Client: The target is a PP2C family protein-serine/threonine phosphatase from Sessilibacter corallicola, possibly a single domain of it.

Target sequence: MIFFSDYLESADRKGDDELLVVEKNQVIWFCLSDGAGGTGNGSVASRFIVDSFKAVMSSDEFKSPDNFETFLRKIDKALFQSNLASEATVIVGKIENNVVMGASVGDSQAWFYASNYTYQLTSLQYRRPLLGSGRCVAVGFGPLELQRYLLIGSDGLFNYCQQKTLRAVLANKKVKAESVAKCVERFGGKLNDDLSVILIERESAN

Starting nanobody, numbered sequentially along the chain: EVQLVESGGGLVQAGGSLRLSCVASGIGSRSYPMAWYRQPPGNERDWVATIVYDATKYADSVKGRFTVSRDNAKNTLYLQMNSLEPEDTATYYCWDILLEIWGQGTLVTVSS

This is the structural model for those sequences.
């Protein structure tokens, strides 16, 4: 059994983060994008990335990490050609038959957590150039066996929550993305950055 | 199957106006990121305008004269062209950025 949850909170009125996690035809699809840059339309890039993925995710095109990289480079070109000067990070991928694969651009991160096992799927990513620059660096991950938890988050999560805290929370069963989000350091009760979290749990025998 | 069909082209005198339409079929998405391009006779395709959700952007040569818009209920993209000049003579194409699909084009001829 695989359970998933998500959490999205904006640091101001106009959040620039977007996310998607959905199961279709026994495949779990995920996309998380942290929008950056700014013509006053800060969410355009992140929204465009998520909507574009939603439109094509059910196709037979996503068979390897390279296919996700190609998709991201296509979106990069399209955003750049739009002349809207809108950029974002992205993590996009799927889980099929307990196998995780995908690709990323920028510094949003994906991690496995399990008993005595912590692994960053996105360790080879580059912070820049971002998606929308016309020269993004898309980096594939997987195929990898799904561990107890797959945590995907924007830098609003990982810059403001220590790994030891995340490991402690994720040592428990049935954790939800909101519980992870509550671990983020706040100043005066307010976020320092937009916060987006996807949490996927593979229920396993003890 | 996704198809884009442009219409509304024709012959117009300088200073006149035309409204082009691009109807998308085969997809249920109402908020497709779309662009207009044009190809003057004997030249390459040039970008004209982009619309992504409510955000719009225009080439310098058409700013203030052309307006891109859409009707999501009809899956239709529009290009309102005012104060037309002979230099606007071209075949106009709509382009679906995500699917990389072009329409067949509609010819606009602006006479002096």

Consultant: All structures and binding changes here come from computer predictions rather than laboratory measurements.

Client: What happens with the nanobody substitutions Tyr53→Glu in CDR2 and Leu98→Pro in CDR3?

Consultant: Predicted binding is much weaker. Originally, Tyr53 lies against the target's helical Arg47 and Phe48, hydrogen bonding to their backbone and to Asp51, while Leu98 rests on target Ser52 and Ile75. The variant has no reliable pose. Glutamate might repel Asp51 and proline might distort CDR3, but their effects cannot be separated.

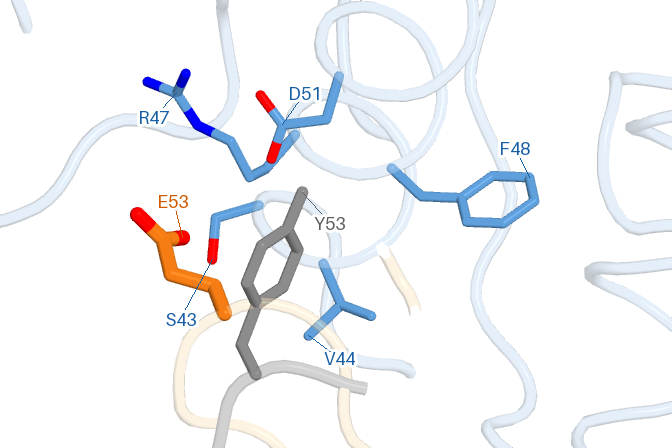
Tyr53→Glu near target Arg47, Phe48 and Asp51, with the old side chain gray, the new one orange and target residues blue. Each close-up shows one of several predicted models, with close polar atoms joined by dashes; only those that persist from model to model count as bonds in the text.

Client: And Tyr53→Val with Leu99→Arg in CDR3?

Consultant: Predicted binding is essentially unchanged. Val53 retains only tyrosine's packing against target Arg47, while binder Ala55 gains contact with target Val44. Position 99 stays peripheral, grazing target Lys74 instead of Val56. Tyrosine's hydrogen bonds seem dispensable in this combination. The starting design remains the current lead.

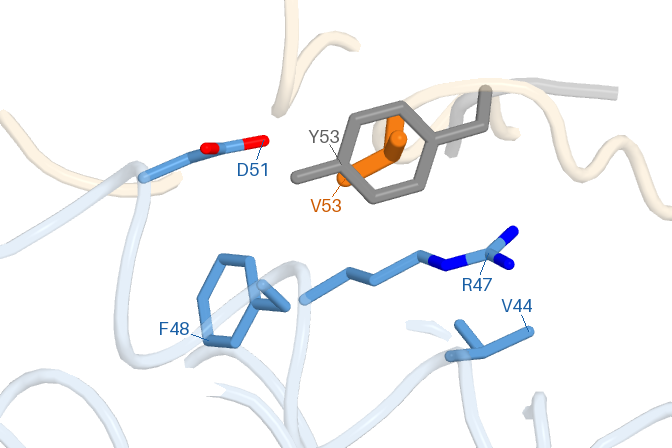
Tyr53→Val beside target Val44, Arg47, Phe48 and Asp51.

Client: What about Tyr53→Arg alone?

Consultant: It is predicted to be harmless, though no real gain. Arginine trades tyrosine's hydrogen bonds for salt bridges with target Glu18 and Asp51, but brings its positive charge close to target Arg47. Those effects may cancel, and it is not carried forward.

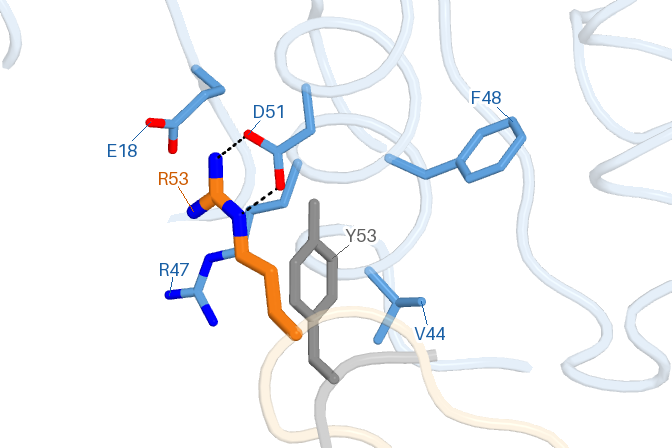
Tyr53→Arg with target Glu18, Arg47 and Asp51.

Client: How does Tyr53→Gln with Leu98→Asp fare?

Consultant: The pair comes out far behind in the prediction, with no trustworthy placement on the target. Glutamine gives up the ring lying against target Phe48, and aspartate puts a charge where leucine meets the hydrophobic target Ile75. Either could contribute.

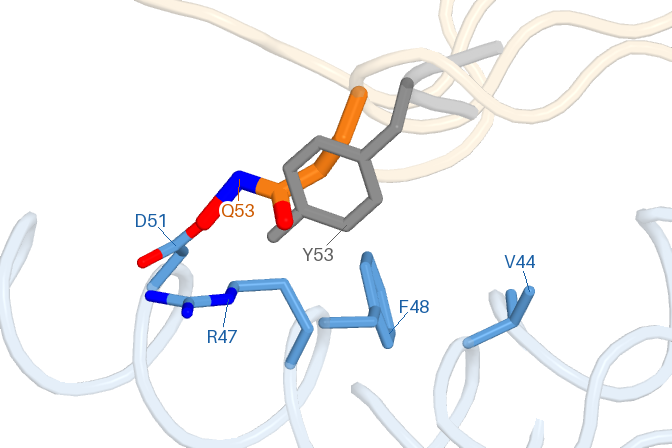
Tyr53→Gln near target Arg47, Phe48 and Asp51.

Client: Suppose the step is Tyr53→Lys with Leu98→Met?

Consultant: Predicted binding is reduced, and the pose is too uncertain to assign contacts. Lysine is positive like the tolerated arginine, and methionine is hydrophobic like leucine, so preserving broad chemical character apparently isn't enough at one or both positions.

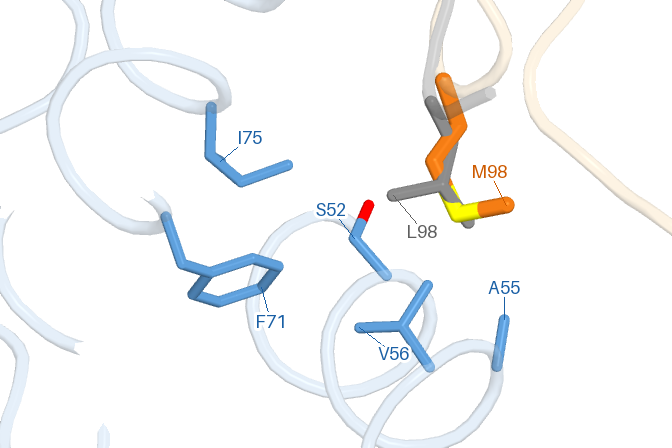
Leu98→Met near target Ser52, Val56 and Ile75.

Client: What comes of Thr50→Leu in CDR2 with Leu98→Val?

Consultant: That variant is predicted to bind more weakly and has no dependable pose. Thr50 normally sits against target Ser82. Leucine there adds bulk and removes a hydroxyl, while the shorter valine at 98 may fall short of target Ile75. Neither is tested separately.

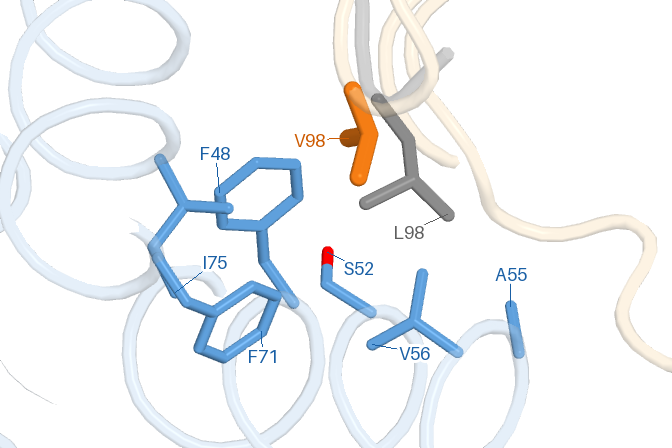
Leu98→Val near target Phe48, Ser52 and Ile75.

Client: And Leu98→Ile by itself?

Consultant: Even this is predicted to be harmful, leaving the binding geometry unresolved. Isoleucine matches leucine in size but branches closer to the backbone. I infer that the spot by target Ser52 and Ile75 needs leucine's shape as well as its hydrophobicity.

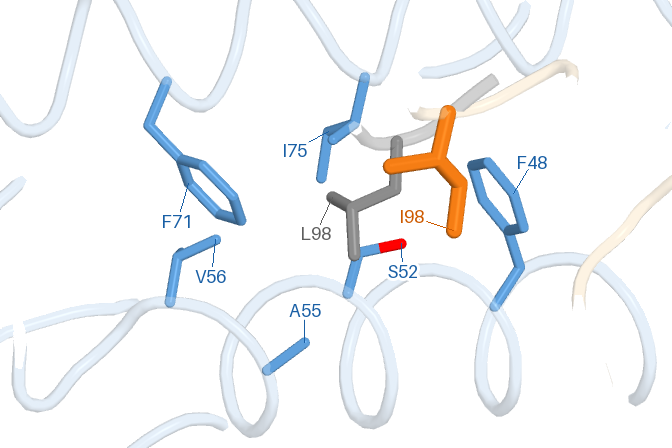
Leu98→Ile beside target Ser52, Val56 and Ile75.

Client: What about Val52→Tyr and Lys57→Tyr, both in CDR2?

Consultant: Predicted binding is weaker. In the current lead, Val52 touches target Val44 and Leu84, and Lys57 lies against the target's loop residue Asn83, hydrogen bonding to its backbone. The rings may be too bulky, but no convincing complex emerges to show that.

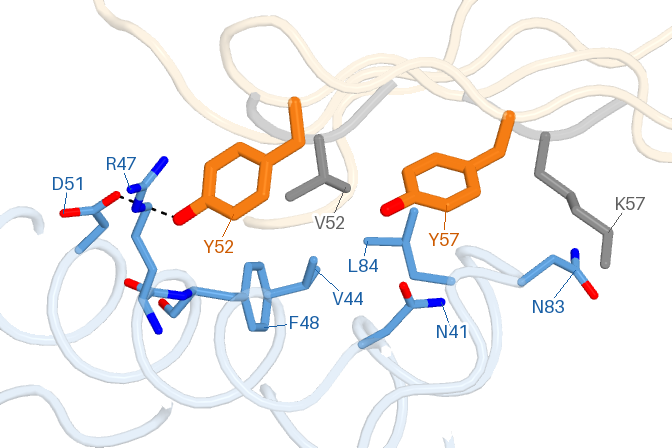
Val52→Tyr and Lys57→Tyr near target Val44, Phe48, Asn83 and Leu84.

Client: How does Tyr53→Phe do?

Consultant: It comes out behind in the prediction, without a credible pose. Phenylalanine lacks the hydroxyl that can bond to target Asp51, so a bare ring may suit this charged spot poorly. Yet valine also lacks it and is tolerated alongside Arg99, so the lost bond cannot be the whole explanation.

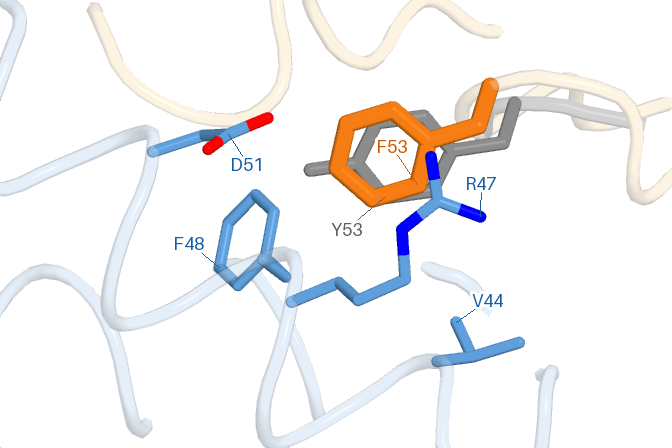
Tyr53→Phe beside target Arg47, Phe48 and Asp51.

Client: What does Pro33→His in CDR1 do?

Consultant: Predicted binding stays about level. Histidine leans on target Phe48, as proline does. Binder Tyr37 gains a hydrogen bond to the backbone of target Gln81, and Thr50 reaches target Leu84, but Tyr53 loses its backbone partners and its packing on Phe48. It looks like an even trade, and the current lead stands.

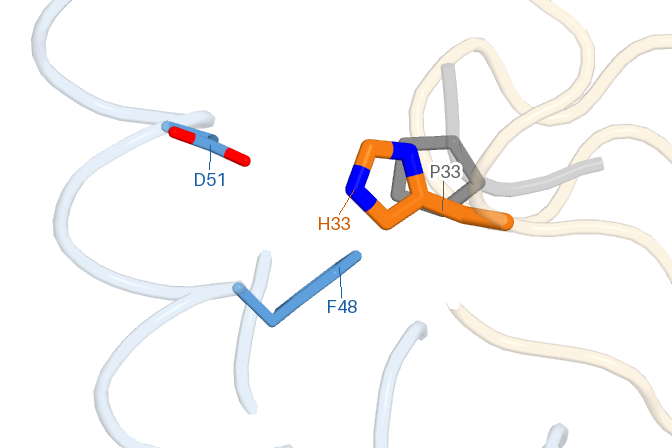
Pro33→His with target Phe48 and Asp51.

Client: And Val52→Met together with Ile97→Phe in CDR3?

Consultant: Predicted binding is much stronger. Methionine keeps valine's contacts with target Val44 and Leu84 and also reaches Phe48 and Leu79, so its long, flexible chain plausibly fills this hydrophobic patch better. Phe97 extends isoleucine's contact with target Ala78 along the helix to Gln81 and Ser82. Thr50 also meets target Leu84. The credit belongs to the pair, and both enter the current lead.

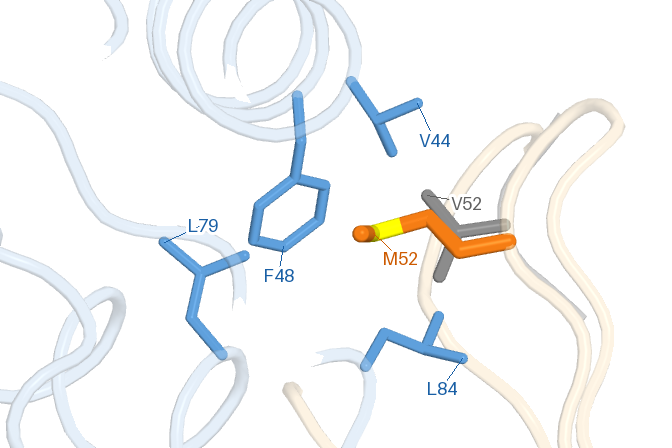
Val52→Met among target Val44, Phe48, Leu79 and Leu84.

Client: On that background, what about Lys57→His?

Consultant: Predicted binding is reduced. Lysine hydrogen bonds to the backbone of target Asn83, whereas histidine only brushes Asn83 and Leu84. The shorter, stiffer side chain probably cannot reach that loop as well, so lysine stays.

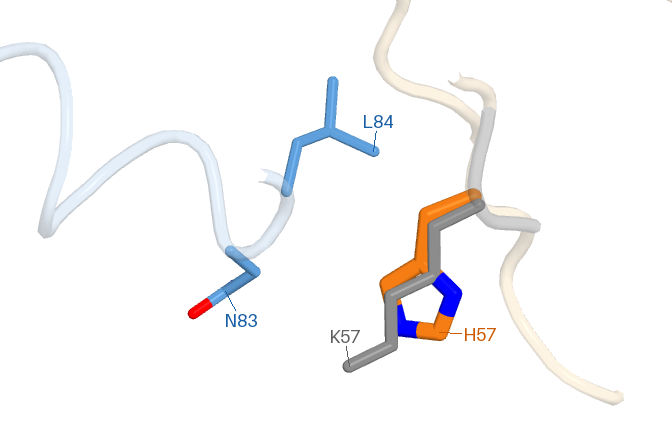
Lys57→His near target Asn83 and Leu84.

Client: What if the step is Met52→Phe?

Consultant: It is predicted to bind far more weakly. The ring keeps target Val44 and Phe48 and picks up Arg47, but loses Leu79 and Leu84. Neighboring Tyr53 loses its hydrogen bonds to the target backbone, and new contacts from binder Trp47, Leu98 and Glu100 don't compensate. A rigid ring seems to fit badly here, consistent with the earlier Tyr52 variant.

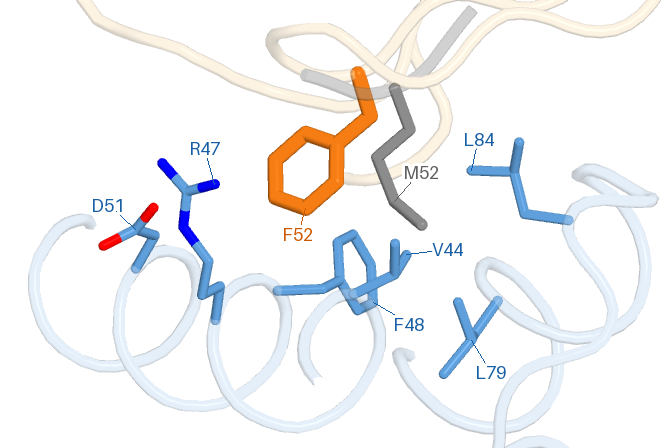
Met52→Phe with target Val44, Arg47, Phe48, Leu79 and Leu84.

Client: And Pro33→Gly?

Consultant: Predicted binding is greatly improved, making this the current lead. Proline packs against target Phe48, Ala78 and Ser82 in the previous lead, while glycine hardly touches even Phe48. Binder Tyr32 now meets target Asp51, Trp47 meets Asn83, and Met52 meets Ser82, though Tyr53 and Leu98 shed some packing. Extra room or flexibility may let neighbors settle better, but the contacts alone don't explain so large a gain.

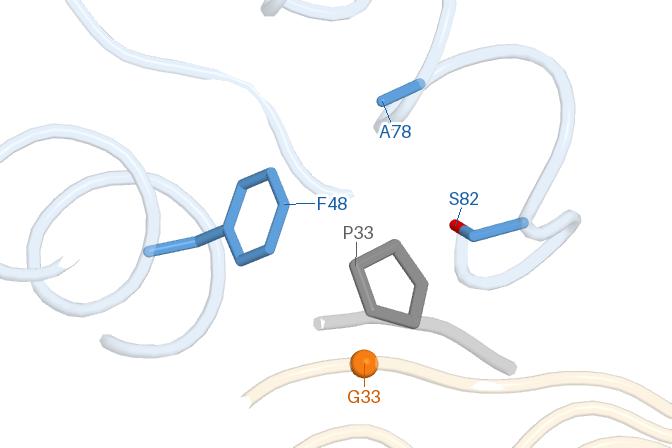
Pro33→Gly near target Phe48, Ala78 and Ser82.

Client: What does Leu98→Asp do on that design?

Consultant: It is predicted to be very harmful. Leu98 rests against target Ser52, with its backbone hydrogen bonded to target Lys74, whereas the aspartate variant has no reliable pose. Despite that lysine nearby, a short, charged side chain seems a poor replacement for leucine's nonpolar shape.

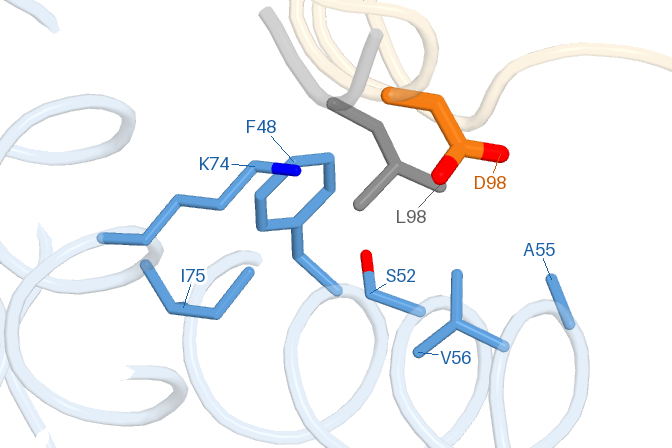
Leu98→Asp, laid onto the earlier design's pose, near target Ser52, Lys74 and Ile75.

Client: Which design is best overall?

Consultant: The one carrying Pro33→Gly, Val52→Met and Ile97→Phe. It is predicted to bind far more tightly than the start, with a confidently modelled interface.

Its sequence is: EVQLVESGGGLVQAGGSLRLSCVASGIGSRSYGMAWYRQPPGNERDWVATIMYDATKYADSVKGRFTVSRDNAKNTLYLQMNSLEPEDTATYYCWDFLLEIWGQGTLVTVSS

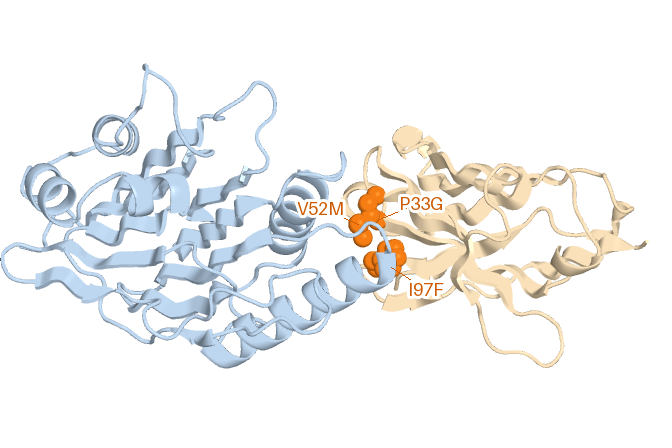
The whole final complex, with the target pale blue, the binder pale orange and side chains that differ from the start as orange spheres.

Client: So what does this target want from a binder?

Consultant: The predictions favor close packing against its helices and the adjoining loop. Flexible, hydrophobic Met52 fills the target patch of Val44, Phe48, Leu79 and Leu84, while aromatic Phe97 covers target Ala78, Gln81 and Ser82, although their benefit is seen only jointly. With those present, tiny glycine beats proline at binder position 33.

Leucine is favored at 98, beside target Ser52 and Lys74, and long lysine at 57, against target Asn83. Tyr53 suits the polar surface around target Arg47 and Asp51, though arginine is tolerated, as is valine with Arg99.

The predictions disfavor phenylalanine at binder positions 52 and 53, histidine at 57, and replacing Leu98: every variant that does so falls behind, even with isoleucine.